An isoleucine lay at the heart of the binding site on Immunity protein 10, on a surface of strands that mixed hydrophobic, polar and acidic side chains. The binder was a nanobody. All structures and outcomes here were computed, and none was tested experimentally.

Target sequence: MVTLTIRDIEIDDDSPMLLVGMGEHLDEDGFNIIFTANLQHNEYQENSNWPEGESYCVTNTDGLTSFGGVTEVDLDGSSLRMTFSEKTALVMELPDRELMFQIAPGVTDLNALSRILKSIFTCGRPEYHPRLTGLPLG

Starting nanobody: EVQLVESGGGVVQPGRSLRLSCAASGFDISLYWMHWVRQAPGKGLEWIGNINPLGYPRYNPSLKSLVTISRDDSTNTLYLQMNSLRAEDTAIYYCARLKGFGRKFKYWGKGTLVTVSS

The predicted pose of the binder on its target:
Amino acid sequence: MVTLTIRDIEIDDDSPMLLVGMGEHLDEDGFNIIFTANLQHNEYQENSNWPEGESYCVTNTDGLTSFGGVTEVDLDGSSLRMTFSEKTALVMELPDRELMFQIAPGVTDLNALSRILKSIFTCGRPEYHPRLTGLPLG
Amino acid sequence: EVQLVESGGGVVQPGRSLRLSCAASGFDISLYWMHWVRQAPGKGLEWIGNINPLGYPRYNPSLKSLVTISRDDSTNTLYLQMNSLRAEDTAIYYCARLKGFGRKFKYWGKGTLVTVSS
């Protein structure tokens, strides 16, 4: 398990699009990751190579996107633990399959983060939904 | 090798429309957040918008009514449609593949010049 201190979080709830971005630093040298979902994606999207269309997606530090691939999400206070499939962790060059995001004080509203993450990770096809613990926080 | 090649620029009259293309090679554009940015003479970079891997576009609020971003995954090409062009739209236009979080450019092309002149 690799622990990362998160000092920057972007939450964008522009329905039907949901986005959570998280990073260690504001510059290019730090870890960052983006989770995105389209809550109205049930309709076929012409001109898209996105095969599932109904899943959340994960974008790594270098900008590469995987559709699905999170297997567990556990939010306990400001500690956000995520587990990725071995395939996704390797393809996306993650530092480990299991990441502990320690969210620095005052970075975000944890209740808003919890609600948006739950909506993102329960979007689309059930085979891509991680096991969720501690979401939402109320 | 990652390459982005913009085209479609030129001299156009105010009020006209123009479609710019960005041909990508060395990667699959459907797996990346793809952006359009521009730089007017003597100004900094201005973000126009992007299209996410889910195929959903987003725009700079000041330009939203004037531009449309799309992509054709079968030809690996990104497009920028610009309508009702104004003199202030004179700029070099770039397509870019940004590093995930934020708007830090990792790859972009040499750009294509659009001159809006009466």

Numbering is sequential along each chain, not by antibody convention. Edited residues always belong to the nanobody.

## Candidate 1

Trp33→Phe + Arg58→Lys + Lys99→Ser + Gly102→Arg spanned all three CDRs. Trp33 had contacted target Leu19 and Thr36 and hydrogen-bonded to Thr59. Arg58 had paired with target Asp12 and Asp14, Lys99 had rested against target Thr61, and Gly102 had lacked a steady partner.

The predicted complex was tighter, and this became the working design. Phe33 met target Leu19, Ile34 and Thr59, Lys58 kept both salt bridges, and Ser99 made only light contact. Arg102 gained a salt bridge to target Asp8, a plausible contributor, although no edit was isolated.

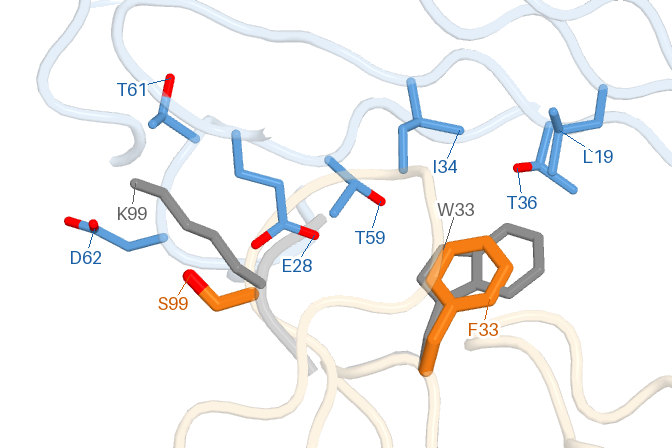
Trp33→Phe + Lys99→Ser near target Leu19, Ile34 and Thr61, with old side chains gray, new ones orange and target residues blue. Only one of the repeated predictions is pictured each time, with dashes for its possible hydrogen bonds; the discussion ignores those that don't recur across predictions.

## Candidate 2

Phe33→Leu replaced the CDR1 ring lying against target Leu19, Ile34 and Thr59. The variant was predicted to perform far worse than the working design and was dropped. It could not be placed reliably, suggesting that this patch needed the breadth of an aromatic ring.

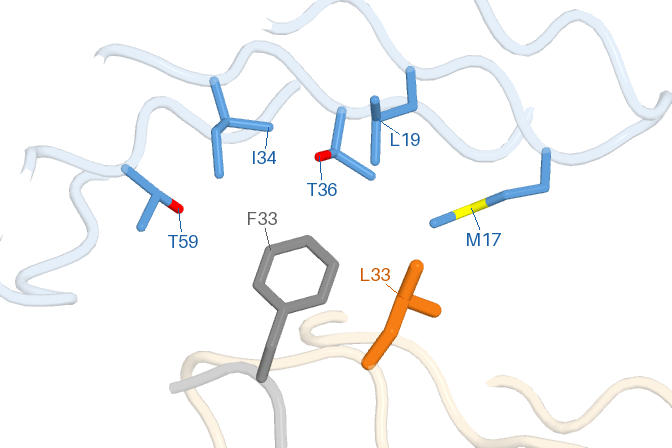
Phe33→Leu near target Leu19, Ile34 and Thr59.

## Candidate 3

Gly100→Lys + Arg103→Tyr altered CDR3, where Gly100 shared a backbone hydrogen bond with target Thr61 and Arg103 grazed target Glu28. The pair was computed to be strongly affinity-lowering and was discarded. Lys100 bonded to the backbone of target Glu28 instead, while Tyr103 stayed peripheral. A long side chain at position 100 may have disturbed the loop's close approach.

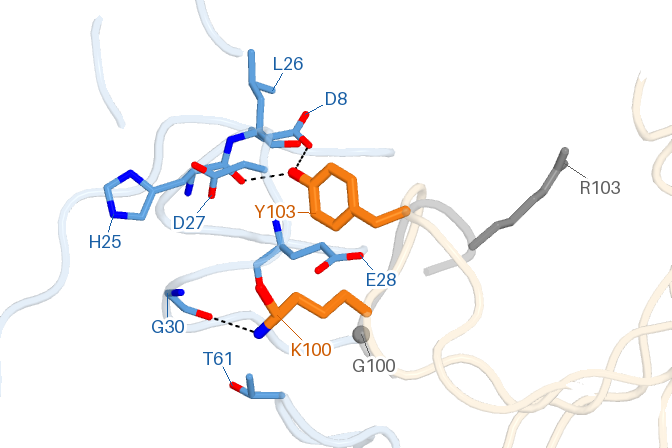
Gly100→Lys + Arg103→Tyr near target Glu28 and Thr61.

## Candidate 4

Arg97→Met removed a CDR3 charge in light contact with target Asp62. Predicted binding was about the same, and Arg97 stayed. Methionine brushed the same aspartate, so the charge apparently contributed little here.

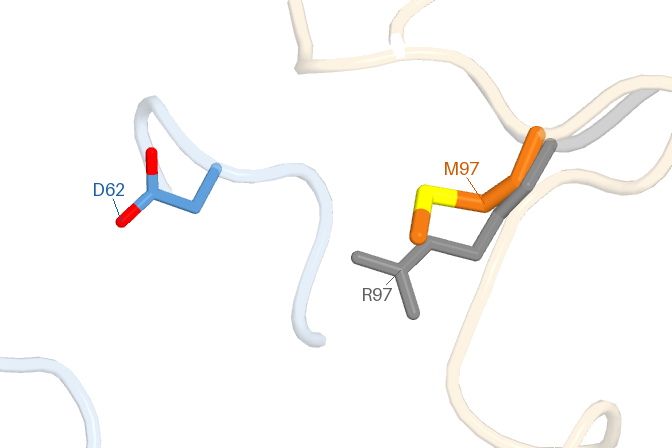
Arg97→Met beside target Asp62.

## Candidate 5

Phe101→Ile + Arg103→Asn changed the middle of CDR3. Phe101 had covered target Asp8, Glu10, Gly21, Met22, Gly23, Asn32 and Ile34, while Arg103 had skimmed target Glu28.

The variant performed far better in the predictions and became the working design. Ile101 kept those partners except Glu10 and Gly23, and Asn103 had no lasting contact. The binder's Arg102 now lay against target Glu10 and made backbone-mediated hydrogen bonds with it and target Ile9. The smaller isoleucine may have made room for the arginine, though the two edits were not separated.

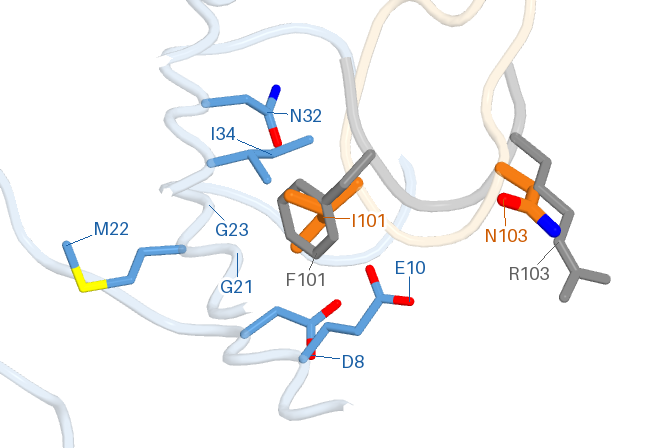
Phe101→Ile + Arg103→Asn near target Asp8, Glu10 and Ile34.

## Candidate 6

Phe33→Trp + Lys58→Arg + Ser99→Lys + Ile101→Phe restored four starting residues. Phe33 and Ile101 had shared target Ile34, Lys58 had paired with target Asp12, and Ser99 had grazed target Thr61 to Gly63.

The modelled complex was much weaker, and the edits were dropped. Trp33 regained its hydrogen bond to target Thr59, and Arg58 its bridge to target Asp14. However, Phe101 reclaimed target Glu10 while Arg102 lost it, consistent with the two neighbors competing for space.

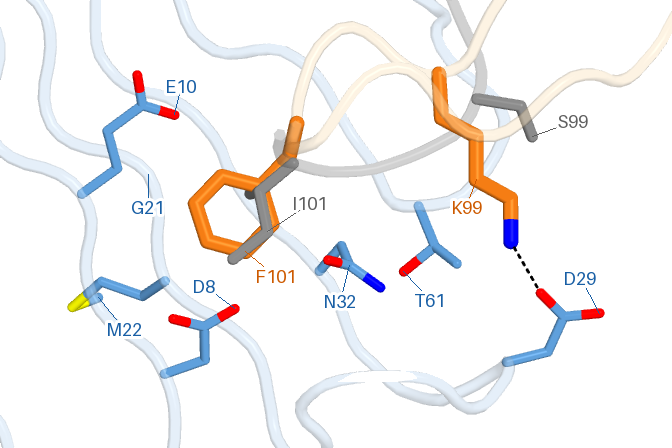
Ile101→Phe + Ser99→Lys near target Glu10, Asn32 and Thr61.

## Candidate 7

Arg97→Lys + Gly100→Ser changed two light contacts, the first with target Asp62 and the second with target Asn32, Ile34 and Thr61. The variant was predicted to perform far worse and was set aside. No reliable binding geometry emerged. Since position 97 had tolerated methionine, losing glycine was the likelier cause.

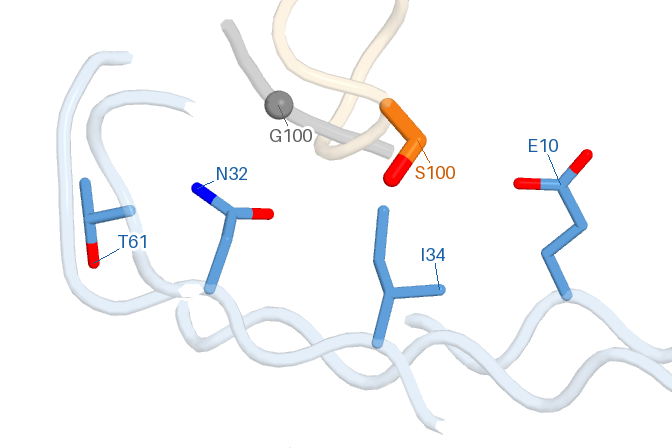
Gly100→Ser overlaid near target Asn32, Ile34 and Thr61.

## Candidate 8

Phe33→Trp + Gly100→Leu enlarged the ring on target Leu19, Ile34, Thr36 and Thr59, and the glycine beside target Thr61. The pair was predicted to lower affinity sharply and was not kept. Leu100 contacted target Asn32 to Ile34 and Thr59 to Thr61, but the binder's Ile101 lost target Asp8, Gly21 and Met22. Filling one space apparently displaced the neighboring side chain.

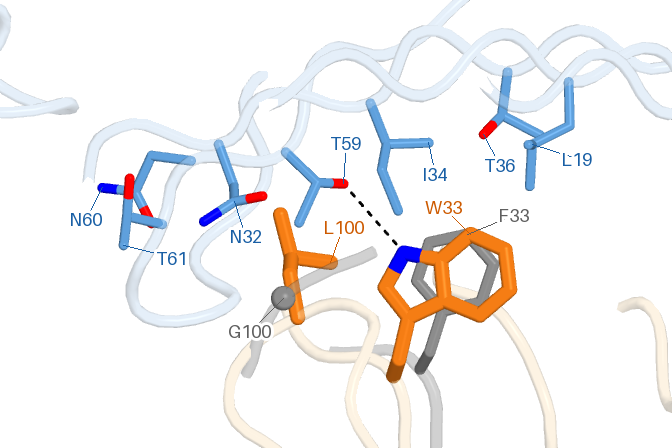
Phe33→Trp + Gly100→Leu near target Leu19, Ile34 and Thr59.

## Candidate 9

Leu31→Thr + Tyr32→Leu + Asn52→Tyr + Leu54→Val reworked CDR1 and CDR2. Leu31 and Tyr32 had shared target Leu64, Asn52 had skimmed target Met17 and Thr36, and Leu54 had nestled among target Thr36, Ala37, Trp50, Cys57 and Phe67.

The predicted complex was much weaker, so the working design stood. Without a dependable placement the cause remained unclear, though shortening both leucines could have cost hydrophobic packing.

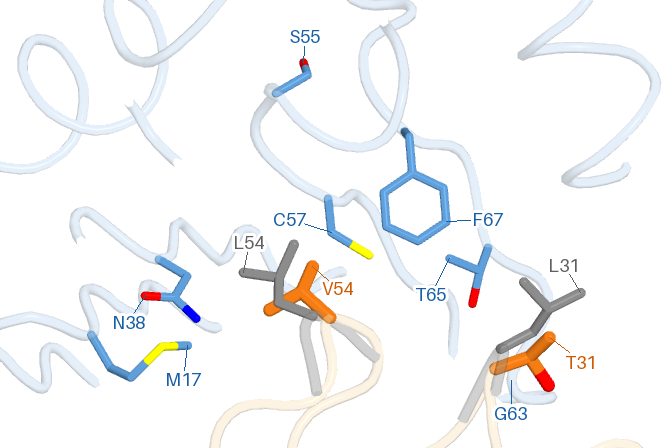
Leu31→Thr + Leu54→Val near target Cys57, Thr65 and Phe67.

## Candidate 10

Tyr32→Ile + Arg97→Gly removed a ring against target Gly63 and Leu64 and a light contact with target Asp62. The variant performed far worse in the model and was discarded. The nanobody bound differently, with neither new residue steadily engaged. The old side chains may have helped hold the loops in place.

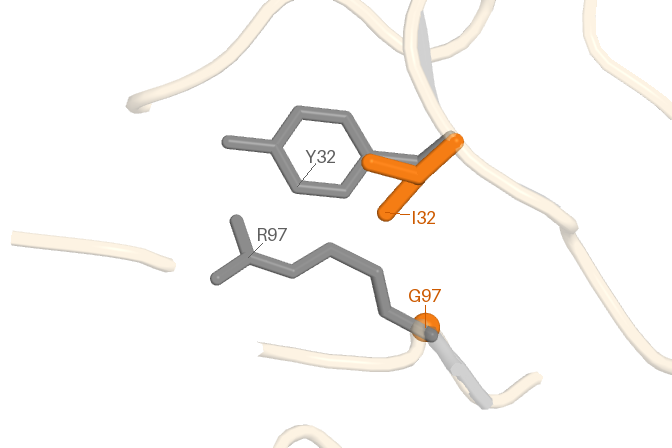
Tyr32→Ile + Arg97→Gly in an overlay of the two binders.

## Candidate 11

Ser30→Thr + Leu31→Gly + Leu54→Ile + Leu98→Phe touched every CDR. Ser30 had hydrogen-bonded to target Asn49, Leu31 had held target Leu64 and Thr65, Leu54 had occupied the patch around target Phe67, and Leu98 had grazed target Ile34, Asp62 and Gly63.

The set was computed to be strongly affinity-lowering and was dropped. The nanobody shifted, Phe98 met target Thr65, and the other three edited positions disengaged. Either lost leucine packing or added bulk at position 98 could have been responsible.

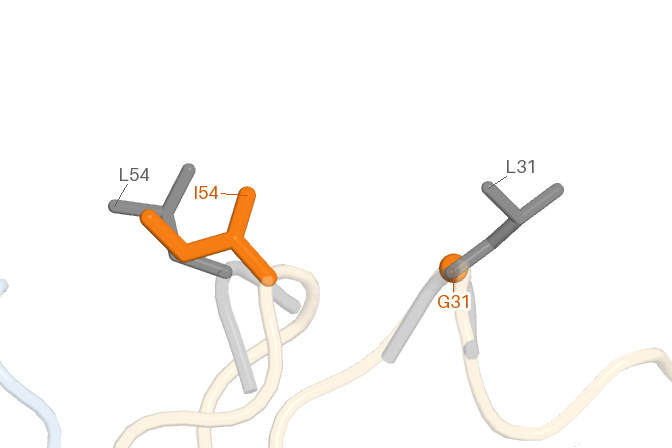
Leu31→Gly + Leu54→Ile in an overlay of the two binders.

## Candidate 12

Leu98→Gln put a polar amide where CDR3 lightly met target Ile34, Asp62 and Gly63. The predicted complex was tighter, and the edit joined the working design. Gln98 made the same faint contacts, which did not explain the gain. The binder's Ile101 added a backbone hydrogen bond to target Asn32, suggesting an indirect effect on loop shape.

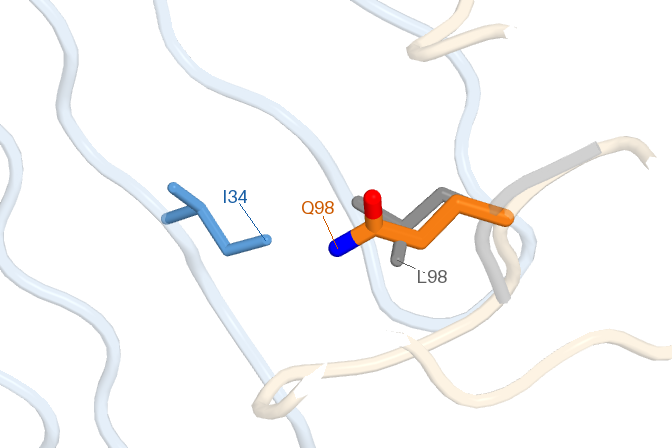
Leu98→Gln beside target Ile34.

## Candidate 13

Leu31→Trp + Tyr32→Phe + Asn52→Asp + Gly100→Ser changed the CDR1 pair along target Gly63 to Thr65, plus light contacts near target Met17 and Thr61. The variant was predicted to perform far worse and was not kept. Its placement was uncertain. Crowding by tryptophan and the loss of glycine were both plausible causes.

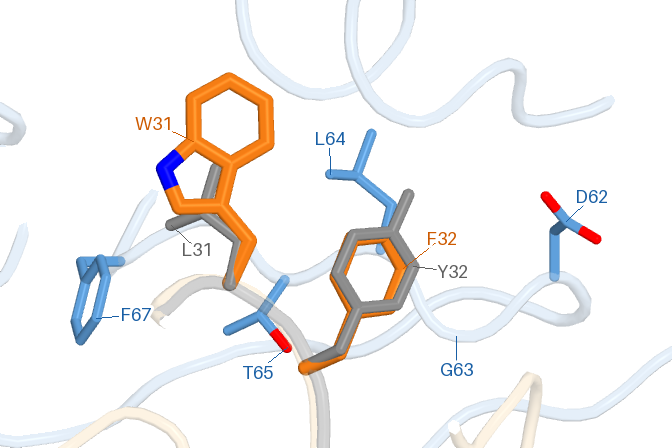
Leu31→Trp + Tyr32→Phe overlaid near target Gly63, Leu64 and Thr65.

## Candidate 14

Tyr56→Trp enlarged the CDR2 ring resting on target Pro16 and Met17. The edit was predicted to roughly preserve affinity, and Tyr56 stayed. Tryptophan met the same two residues, suggesting that either ring covered them adequately.

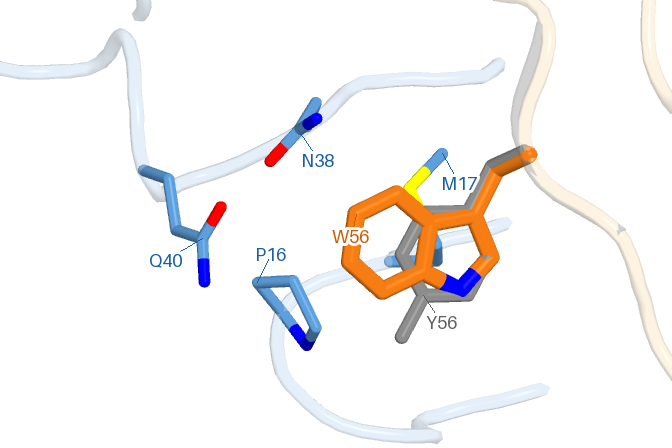
Tyr56→Trp near target Pro16 and Met17.

## Candidate 15

Ser99→Tyr + Gly100→Arg + Arg102→Glu + Lys106→Ser redistributed bulk and charge in CDR3. Ser99 and, faintly, Lys106 had touched target Asp62, Gly100 had lain near target Thr61, and Arg102 had engaged target Asp8, Ile9 and Glu10.

The modelled complex was much weaker, and the edits were discarded. The nanobody sat differently, with Glu102 only grazing target Leu19 and positions 99 and 100 disengaged. Repulsion between glutamate and the acidic strand probably contributed, though it was not tested alone.

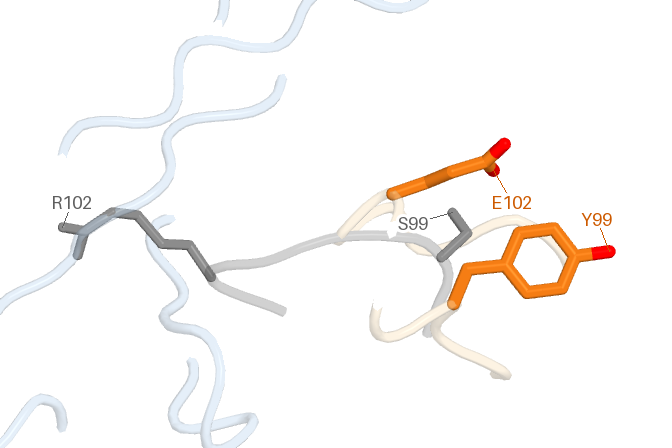
Ser99→Tyr + Arg102→Glu in an overlay of the two binders.

## Final design and target preferences

Candidate 12 was the best overall, with a confidently modelled interface and far better predicted binding than the start. It carried Trp33→Phe + Arg58→Lys + Leu98→Gln + Lys99→Ser + Phe101→Ile + Gly102→Arg + Arg103→Asn.

Final nanobody: EVQLVESGGGVVQPGRSLRLSCAASGFDISLYFMHWVRQAPGKGLEWIGNINPLGYPKYNPSLKSLVTISRDDSTNTLYLQMNSLRAEDTAIYYCARQSGIRNKFKYWGKGTLVTVSS

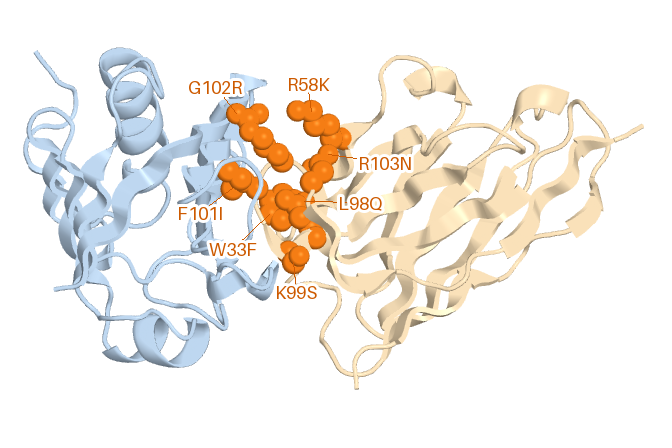
The final complex, with the target pale blue, the binder pale orange and side chains that differ from the start as orange spheres.

The predictions favored Phe33 and a compact hydrophobic Ile101 sharing target Ile34, with a positive Arg102 against target Asp8 and Glu10. They also favored keeping Leu31 and Tyr32 on target Leu64, and Leu54 by target Cys57 and Phe67, although these were only edited in groups. Polar glutamine was preferred to leucine at position 98. Position 56 accepted either ring tried, and a positive residue at 58 paired with target Asp12.

The changes to avoid, on these predictions, were leucine at position 33 and combinations that replaced Gly100, disturbed Leu31, Tyr32 or Leu54, or reversed the charge at 102.